Engineer: The target is a phage tail domain-containing protein from Elizabethkingia, possibly just one domain: MGKINWTINGKNFDSFGIGVSASRGFGDLLKQKDRPSYNWPGHNGKQYNLDIKPKYEERTIELDCFVIGNDWNMMEDQFRSFSSEFDKKGTQRLIVEIFSYKPRVYDVILSDKIMLNEVKKEGKSAGTFTLKLVEPSPVKRILYTESTTLQLSFNTPSSVIINIDGIAQQAKGDVSINRTLSAGKHYISIAGNIDEITNLNTNAQILWEKL

The starting design is a 75-residue minibinder: SSQEDNVIRLVDFFFSPEEAKKVEKEVRKVFKKLTSEEDKEKLSHIFINFIFLGVKSNDKNLPDNLMKLLEKYAQ

A model of the two together, with the target as the first chain:
């Protein structure tokens, strides 16, 4: 039967003794930002600027998690190691893979503190917590490769964020990236006004045209 | 981890080997009936929350109470 795998910064939640019991938000459609309008007293209705495409609010993701370990010290060390991933600069890379379907890739930050609700029974320690996350740049294209090289070029009139395996850089104009990659799976996100990207040339597979 | 595996991990972690063996058999029976992964997540969440609430409240009858819940969903 199928498995659901969660990773943070390439590390499986299971390696921290953490399981996800429920998830919310990663699959939802994005909320459109409010549009400015004018309510002119002498006109029927309101005037909106309809010449620009809608823009979207950040994505909210919540995961209900549990943590277990062989003893209290191990459980606490695993939990602290997990939460320290979110102490790093920038966004942290969250990936969910459902039944070997194409993985969903999110670059997230904490939106609230992580509160561990500990329980103890007969010398054993476990806990639960809700991981509350936001994806600040939610409109993105996802590329995938298992090659040890990345070739990626395109033009973008607006600035985008390119995130290769959790390492982000901004880019604008004519973009050319040639990079050596380690063995294994690699996910690249290009986030921003991605409809404006032209001349995309890459040795990576387009996994998600828009996620 | 599958949704069934998450429930079994907690049963093995919190219950005695004797209790866990009985409960795991019924867990597998419930999850074998499910065809939708959405349904598997919903039931997994219910059972995991039930286990943690029982442990937190020091319910000495938790294995029996979980068995009653599992039997209801196994029908």
């Amino acid at each position: 039967m199928g498995k659901i795998n969660w990773t943070i910064n390439g590390k499986n939640f299971d390696s921290f003794g953490i399981g996800v019991s429920a998830s919310r938000g990663f699959g939802d459609l994005l909320k459109q930002k409010d549009r400015p309008s004018y309510n002119w007293p002498g006109h029927n209705g309101k005037q909106y600027n309809l010449d620009i495409k809608p823009k979207y609010e950040e994505r909210t993701i919540e995961l209900d998690c549990f943590v277990i370990g062989n003893d209290w010290n191990m459980m606490e060390d695993q939990f602290r190691s997990f939460s320290s991933e979110f102490d790093k600069k920038g966004t942290q890379r969250l990936i969910v893979e459902i039944f070997s379907y194409k993985p969903r890739v999110y670059d997230v930050i904490l939106s609230d503190k992580i509160m561990l609700n500990e329980v103890k029974k007969e010398g054993k320690s476990a806990g639960t917590f809700t991981l509350k996350l936001v994806e600040p740049s939610p409109v993105k294209r996802i590329l995938y490769t298992e090659s040890t090289t990345l070739q990626l070029s395109f033009n973008t009139p607006s600035s985008v964020i390119i995130n290769i395996d959790g390492i982000a850089q901004q880019a604008k104009g004519d973009v050319s990236i040639n990079r050596t990659l380690s063995a294994g799976k690699h996910y690249i996100s290009i986030a921003g006004n991605i409809d404006e990207i032209t001349n995309l040339n890459t040795n990576a597979q387009i996994l998600w045209e828009k996620l | 981890s599958s949704q069934e595996d998450n429930v079994i991990r907690l049963v093995d972690f919190f219950f005695s080997p004797e209790e866990a063996k009985k409960v795991e058999k019924e867990v597998r029976k419930v999850f074998k009936k499910l065809t939708s992964e959405e349904d598997k997540e919903k039931l997994s969440h219910i059972f995991i929350n039930f286990i943690f609430l029982g442990v937190k409240s020091n319910d000495k009858n938790l294995p029996d109470n979980l068995m009653k819940l599992l039997e209801k969903y196994a029908q």

Where do they meet?

Analyst: The binder's first and third helices lie against a site made mostly of strands, including target residues Ile4, Val20 to Ser23, Phe66 to Gly69 and Val119 to Thr128. Every structure and outcome here is computed, not measured. The best design so far serves as the template for each new one.

Engineer: What does p.Ser36Thr + p.Glu37Leu do to binding?

Analyst: Predicted strength increases, so this becomes the template. Glu37 lay against target Phe99, while Leu37 meets target Ile4 and Ile98, a greasy patch that plausibly suits leucine better than a charge. Position 36 makes no lasting contact either way, though the replacements aren't separated.

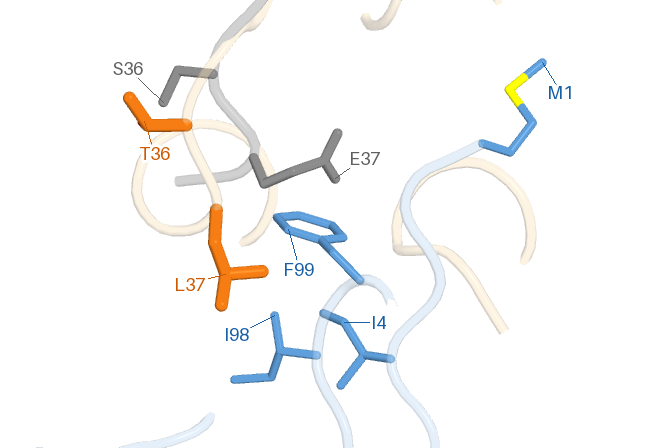
p.Ser36Thr + p.Glu37Leu near target Ile4, Ile98 and Phe99, with old side chains gray, new ones orange and target residues blue. The close-ups each come from a single predicted structure, whose polar contacts are dashed; only those that persist from model to model count as bonds in the text.

Engineer: Which binds more strongly, p.Phe13Asn or the template?

Analyst: The template, by a wide predicted margin. Phe13 covers target Ile68, Gly69, Lys124 and Ser125, and its backbone hydrogen-bonds to Lys124. Small, polar asparagine only grazes that surface and loses the bond.

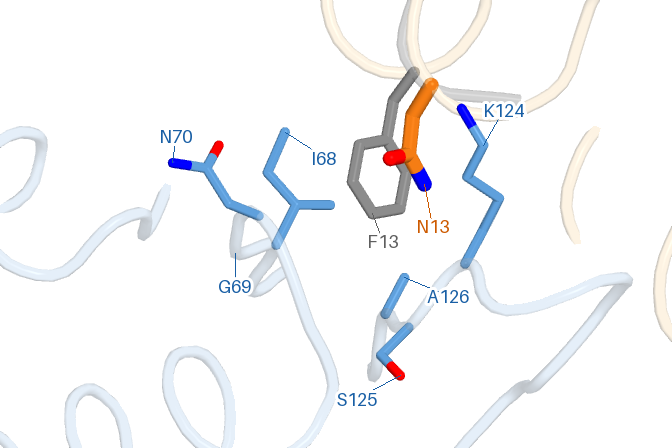
p.Phe13Asn beside target Ile68, Gly69, Lys124 and Ser125.

Engineer: Is p.Gln3Tyr bad news?

Analyst: No, it's very good news in the predictions, and becomes the template. Gln3 hydrogen-bonded to the backbone of target Val20, whereas Tyr3 rests against target Ile4. Burying nonpolar surface there apparently outweighs that bond.

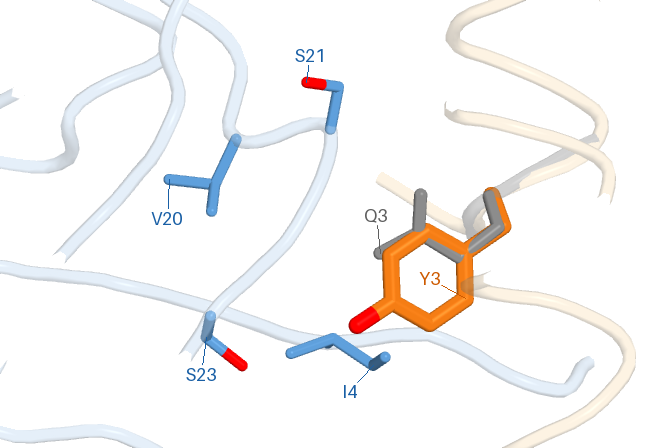
p.Gln3Tyr beside target Ile4 and Val20.

Engineer: What is the impact of p.Asp5Glu + p.Leu10Val + p.Asn49Met?

Analyst: Modelled binding strengthens, and all three carry forward. Val10 keeps leucine's contact with target Phe66. Glu5 and Met49 brush target Lys3 and Thr128, respectively, where their predecessors had no stable contact. Binder Phe13 also reaches target Ala126. These small shifts don't single out a cause.

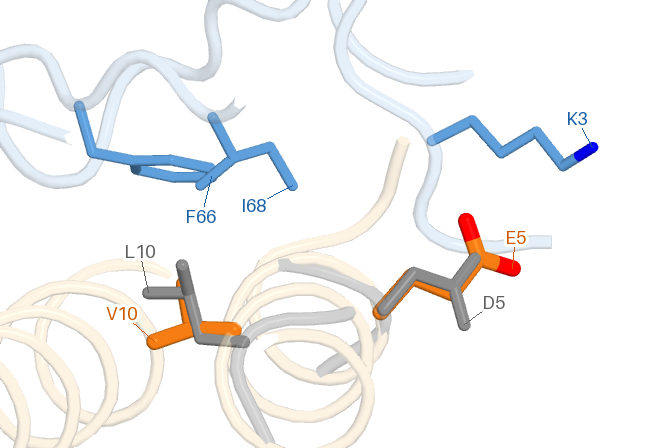
p.Asp5Glu and p.Leu10Val near target Lys3, Phe66 and Ile68.

Engineer: How does p.Phe13Trp + p.Leu37Val + p.Phe52Lys rank against the template?

Analyst: Far below it, with no reliable predicted arrangement. In the template, Leu37 now touches target Ile4 and Phe99, and Phe52 spans target Phe66, Val119 and Ala126 to Thr128. A charge in that largely nonpolar patch could be costly, but so could the bulkier Trp13 or shorter Val37.

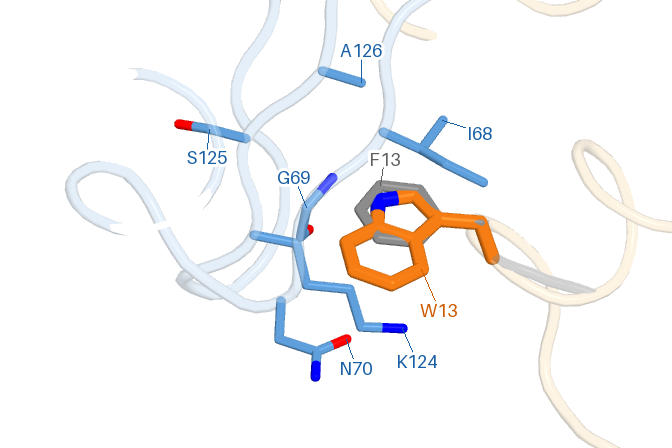
p.Phe13Trp overlaid on the template's pose, near target Ile68, Gly69 and Lys124.

Engineer: Does p.Ser1His + p.Phe14Glu + p.Met49Pro hurt?

Analyst: Yes, predicted binding falls sharply. His1 keeps serine's hydrogen bonds to target Ile4 and Asp14. Glu14 retains a backbone bond to target Lys121 but loses the ring's packing against Val119, Lys121 and Ala126. Pro49 leaves target Thr128 and may distort its helix, so blame remains uncertain.

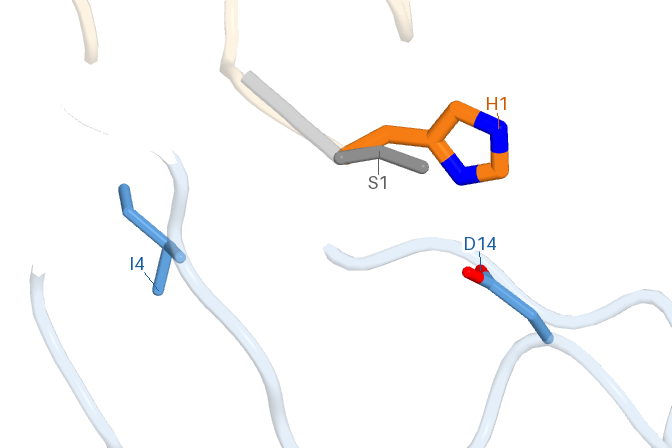
p.Ser1His beside target Ile4 and Asp14.

Engineer: How does p.Asn6Tyr affect binding?

Analyst: Computed strength drops steeply. Asn6 touches target Phe66 and hydrogen-bonds to the backbone of target Val20. Tyrosine lies against Gly19, Val20 and Phe66 but loses the bond. This spot seems to need a compact polar partner more than extra surface.

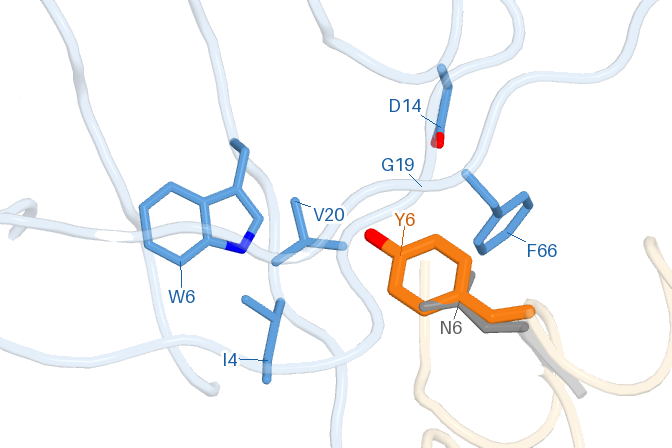
p.Asn6Tyr beside target Gly19, Val20 and Phe66.

Engineer: Which is stronger, p.Ser1Asp + p.Phe13Ile + p.Met49Gln or the template?

Analyst: The template is predicted to be much stronger. Asp1 loses the bonds to target Ile4 and Asp14, perhaps repelled by the latter's charge. Ile13 keeps the backbone bond to target Lys124, but its packing shrinks to Ile68. Gln49 no longer reaches target Thr128. Any could contribute.

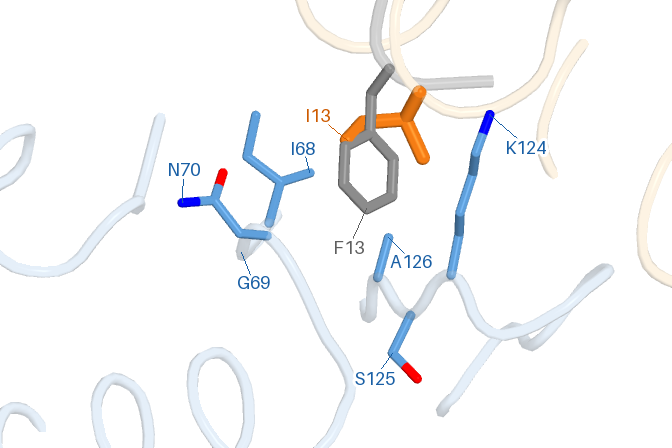
p.Phe13Ile beside target Ile68, Gly69 and Lys124.

Engineer: Is p.Tyr3Asp + p.Leu37Met a setback?

Analyst: Yes, a large predicted one. Asp3 hardly reaches target Ile4, and Met37 trades Ile4 for target Ile98 while keeping Phe99. Binder Ser1 also loses its bonds, although Ser2 gains some. Loosening the ring's hold on Ile4 may matter, but isn't isolated here.

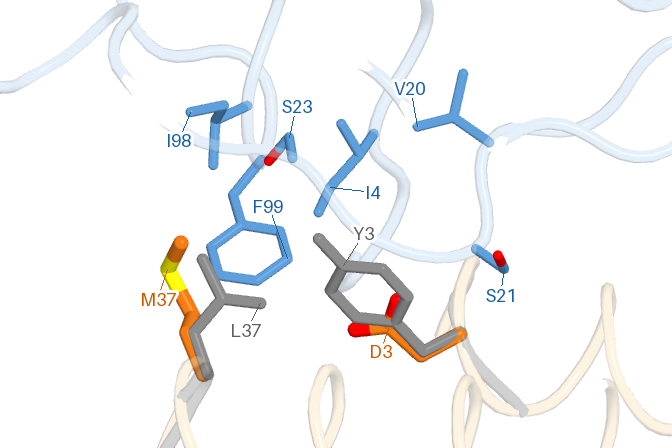
p.Tyr3Asp + p.Leu37Met near target Ile4, Ile98 and Phe99.

Engineer: What follows from p.Val10Met + p.Phe14Gln + p.Glu41Thr?

Analyst: Predicted binding is far weaker, and the complex can't be placed with confidence. The replacements disturb Val10 against target Phe66, Phe14 against target Val119, and Glu41's hydrogen bonds to target Ser23. There are no trustworthy new contacts to show which matters most.

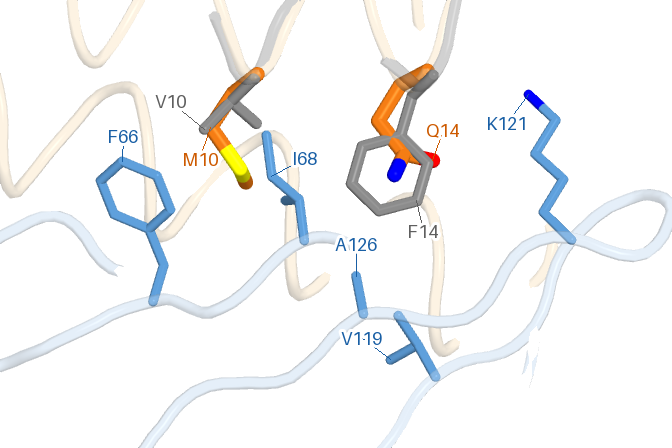
p.Val10Met and p.Phe14Gln overlaid on the template's pose, near target Phe66, Val119 and Lys121.

Engineer: Where does p.Phe13His + p.Val55Pro + p.Lys56Leu rank?

Analyst: Far behind the template in the predictions. His13 adds a hydrogen bond to target Ser125's backbone, but its packing narrows to Ile68. Pro55 keeps valine's contacts with target Val119 and Lys121, though it may strain the helix. Leu56 loses lysine's contact with Val119. Their effects can't be separated.

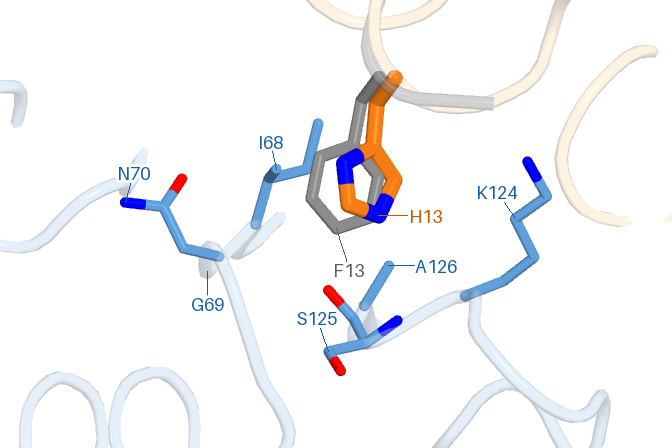
p.Phe13His beside target Ile68, Lys124 and Ser125.

Engineer: Is p.Phe13Gln bad news?

Analyst: Yes, modelled binding is much weaker. Glutamine keeps the bond to target Lys124 and adds bonds to the backbones of Gly69 and Ser125, yet lies snugly only against Ile68. Hydrogen bonds apparently can't replace the ring's broad coverage.

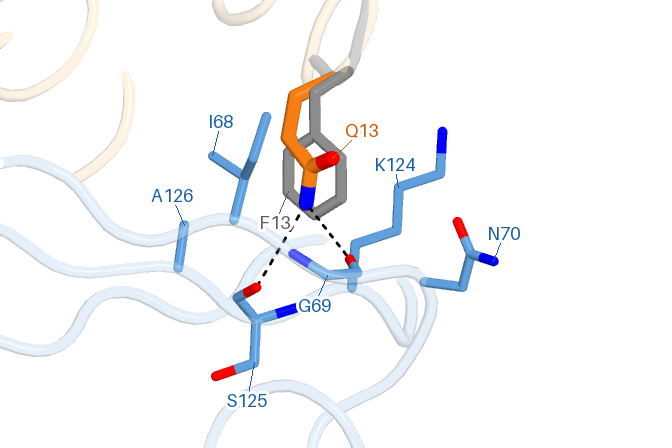
p.Phe13Gln beside target Ile68, Gly69, Lys124 and Ser125.

Engineer: What is the effect of p.Glu41Asn?

Analyst: Expected strength decreases greatly. Glu41 touches target Ala22 and hydrogen-bonds to both the backbone and side chain of Ser23. Shorter, neutral asparagine loses the side-chain bond. Reach or charge may matter, but with new bonds appearing elsewhere, the contacts only partly explain the drop.

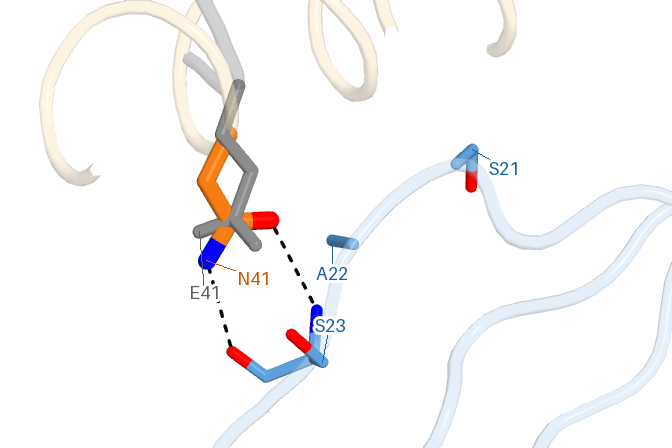
p.Glu41Asn beside target Ser21, Ala22 and Ser23.

Engineer: Which wins, p.Tyr3Phe + p.Glu5Val + p.Phe52His or the template?

Analyst: The template, by far, and the variant's predicted placement is unreliable. Phe3 keeps a ring where tyrosine met target Ile4, and Glu5 had only skimmed target Lys3. That makes the more polar His52, replacing a broadly packed phenylalanine, a reasonable but unproven suspect.

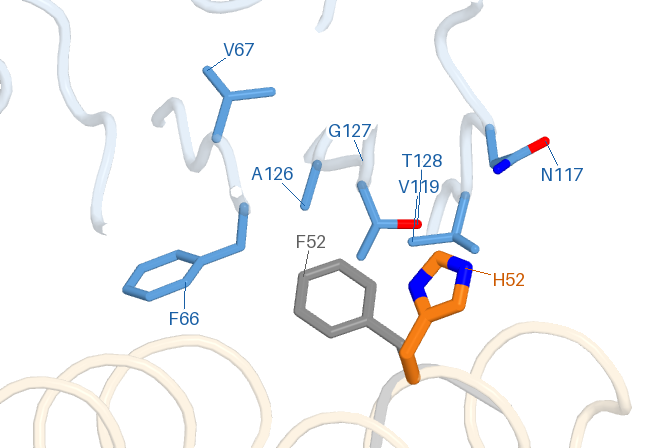
p.Phe52His overlaid on the template's pose, near target Phe66, Val119 and Thr128.

Engineer: Does p.Phe13Val harm binding?

Analyst: Yes, severely in the predictions. Valine holds target Ile68 and the backbone bond to Lys124, but gives up packing against Gly69 and Lys124 to Ala126. Being nonpolar seems insufficient without phenylalanine's size and flat shape.

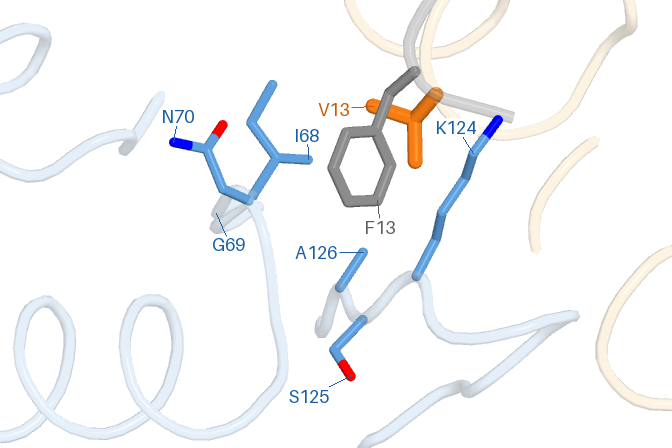
p.Phe13Val beside target Ile68, Gly69 and Lys124 to Ala126.

Engineer: What does p.Leu37Ala + p.Ser44Asp do?

Analyst: Computed binding weakens greatly, leaving no dependable model of the complex. Alanine is probably too short for leucine's contacts with target Ile4 and Phe99, and Asp44 puts a charge where serine grazed target Ser21. Either could be responsible.

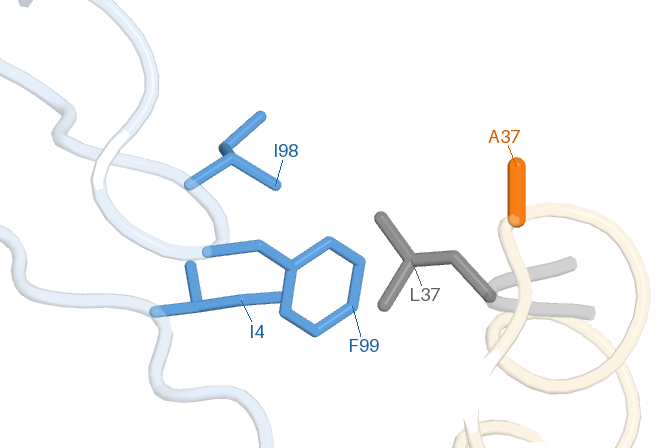
p.Leu37Ala overlaid on the template's pose, near target Ile4, Ile98 and Phe99.

Engineer: How does p.Phe52Thr compare with the template?

Analyst: It is predicted to bind far more weakly. Threonine keeps only target Thr128, abandoning Phe66, Val119, Ala126 and Gly127, and binder Lys56 also loses Val119. A large nonpolar ring appears necessary to bridge this patch.

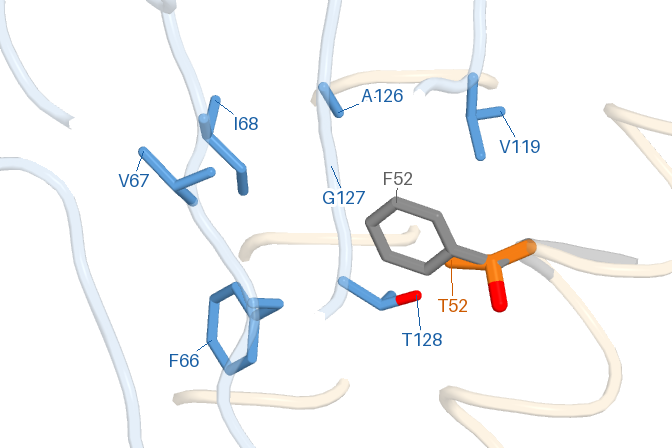
p.Phe52Thr beside target Phe66, Val119 and Ala126 to Thr128.

Engineer: Is p.Leu37Lys + p.Val55Ile bad news?

Analyst: Yes, the predicted loss is large. Lys37 shifts from target Ile4 to Ile98, keeping Phe99 but bringing charge to a nonpolar patch. Ile55 keeps valine's partners, though binder Phe14 loses its packing against target Lys121, perhaps through crowding. Neither replacement is isolated.

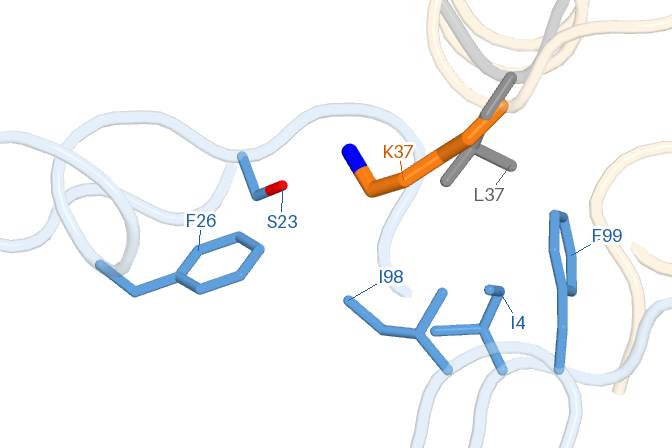
p.Leu37Lys beside target Ile4, Ile98 and Phe99.

Engineer: Which design is best overall?

Analyst: The one carrying p.Gln3Tyr + p.Asp5Glu + p.Leu10Val + p.Ser36Thr + p.Glu37Leu + p.Asn49Met. It is predicted to bind far better than the start, with a confidently modelled interface.

Its sequence is: SSYEENVIRVVDFFFSPEEAKKVEKEVRKVFKKLTTLEDKEKLSHIFIMFIFLGVKSNDKNLPDNLMKLLEKYAQ

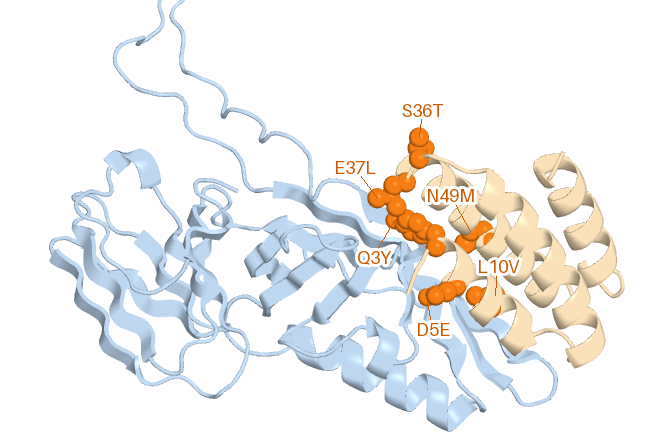
The whole final complex, with the target pale blue, the binder pale orange and side chains that differ from the start as orange spheres.

Engineer: What does this target want from a binder?

Analyst: The predictions favor broad nonpolar rings at binder positions 13 and 52, with phenylalanine covering the target around Ile68 and between Phe66 and Thr128, and tyrosine at 3 against target Ile4. They also favor compact Asn6 bonding to target Val20's backbone and Glu41 bonding to target Ser23. Binder Phe14, Leu37 and Val10 supply further nonpolar contact, although they change only in combinations, so that evidence is weaker.

The predictions argue against smaller or polar side chains at 13 and 52, even when they add hydrogen bonds, against a bulky ring at 6, and against asparagine at 41. More tentatively, they discourage charges at 3, 14 and 37, and prolines in the third helix.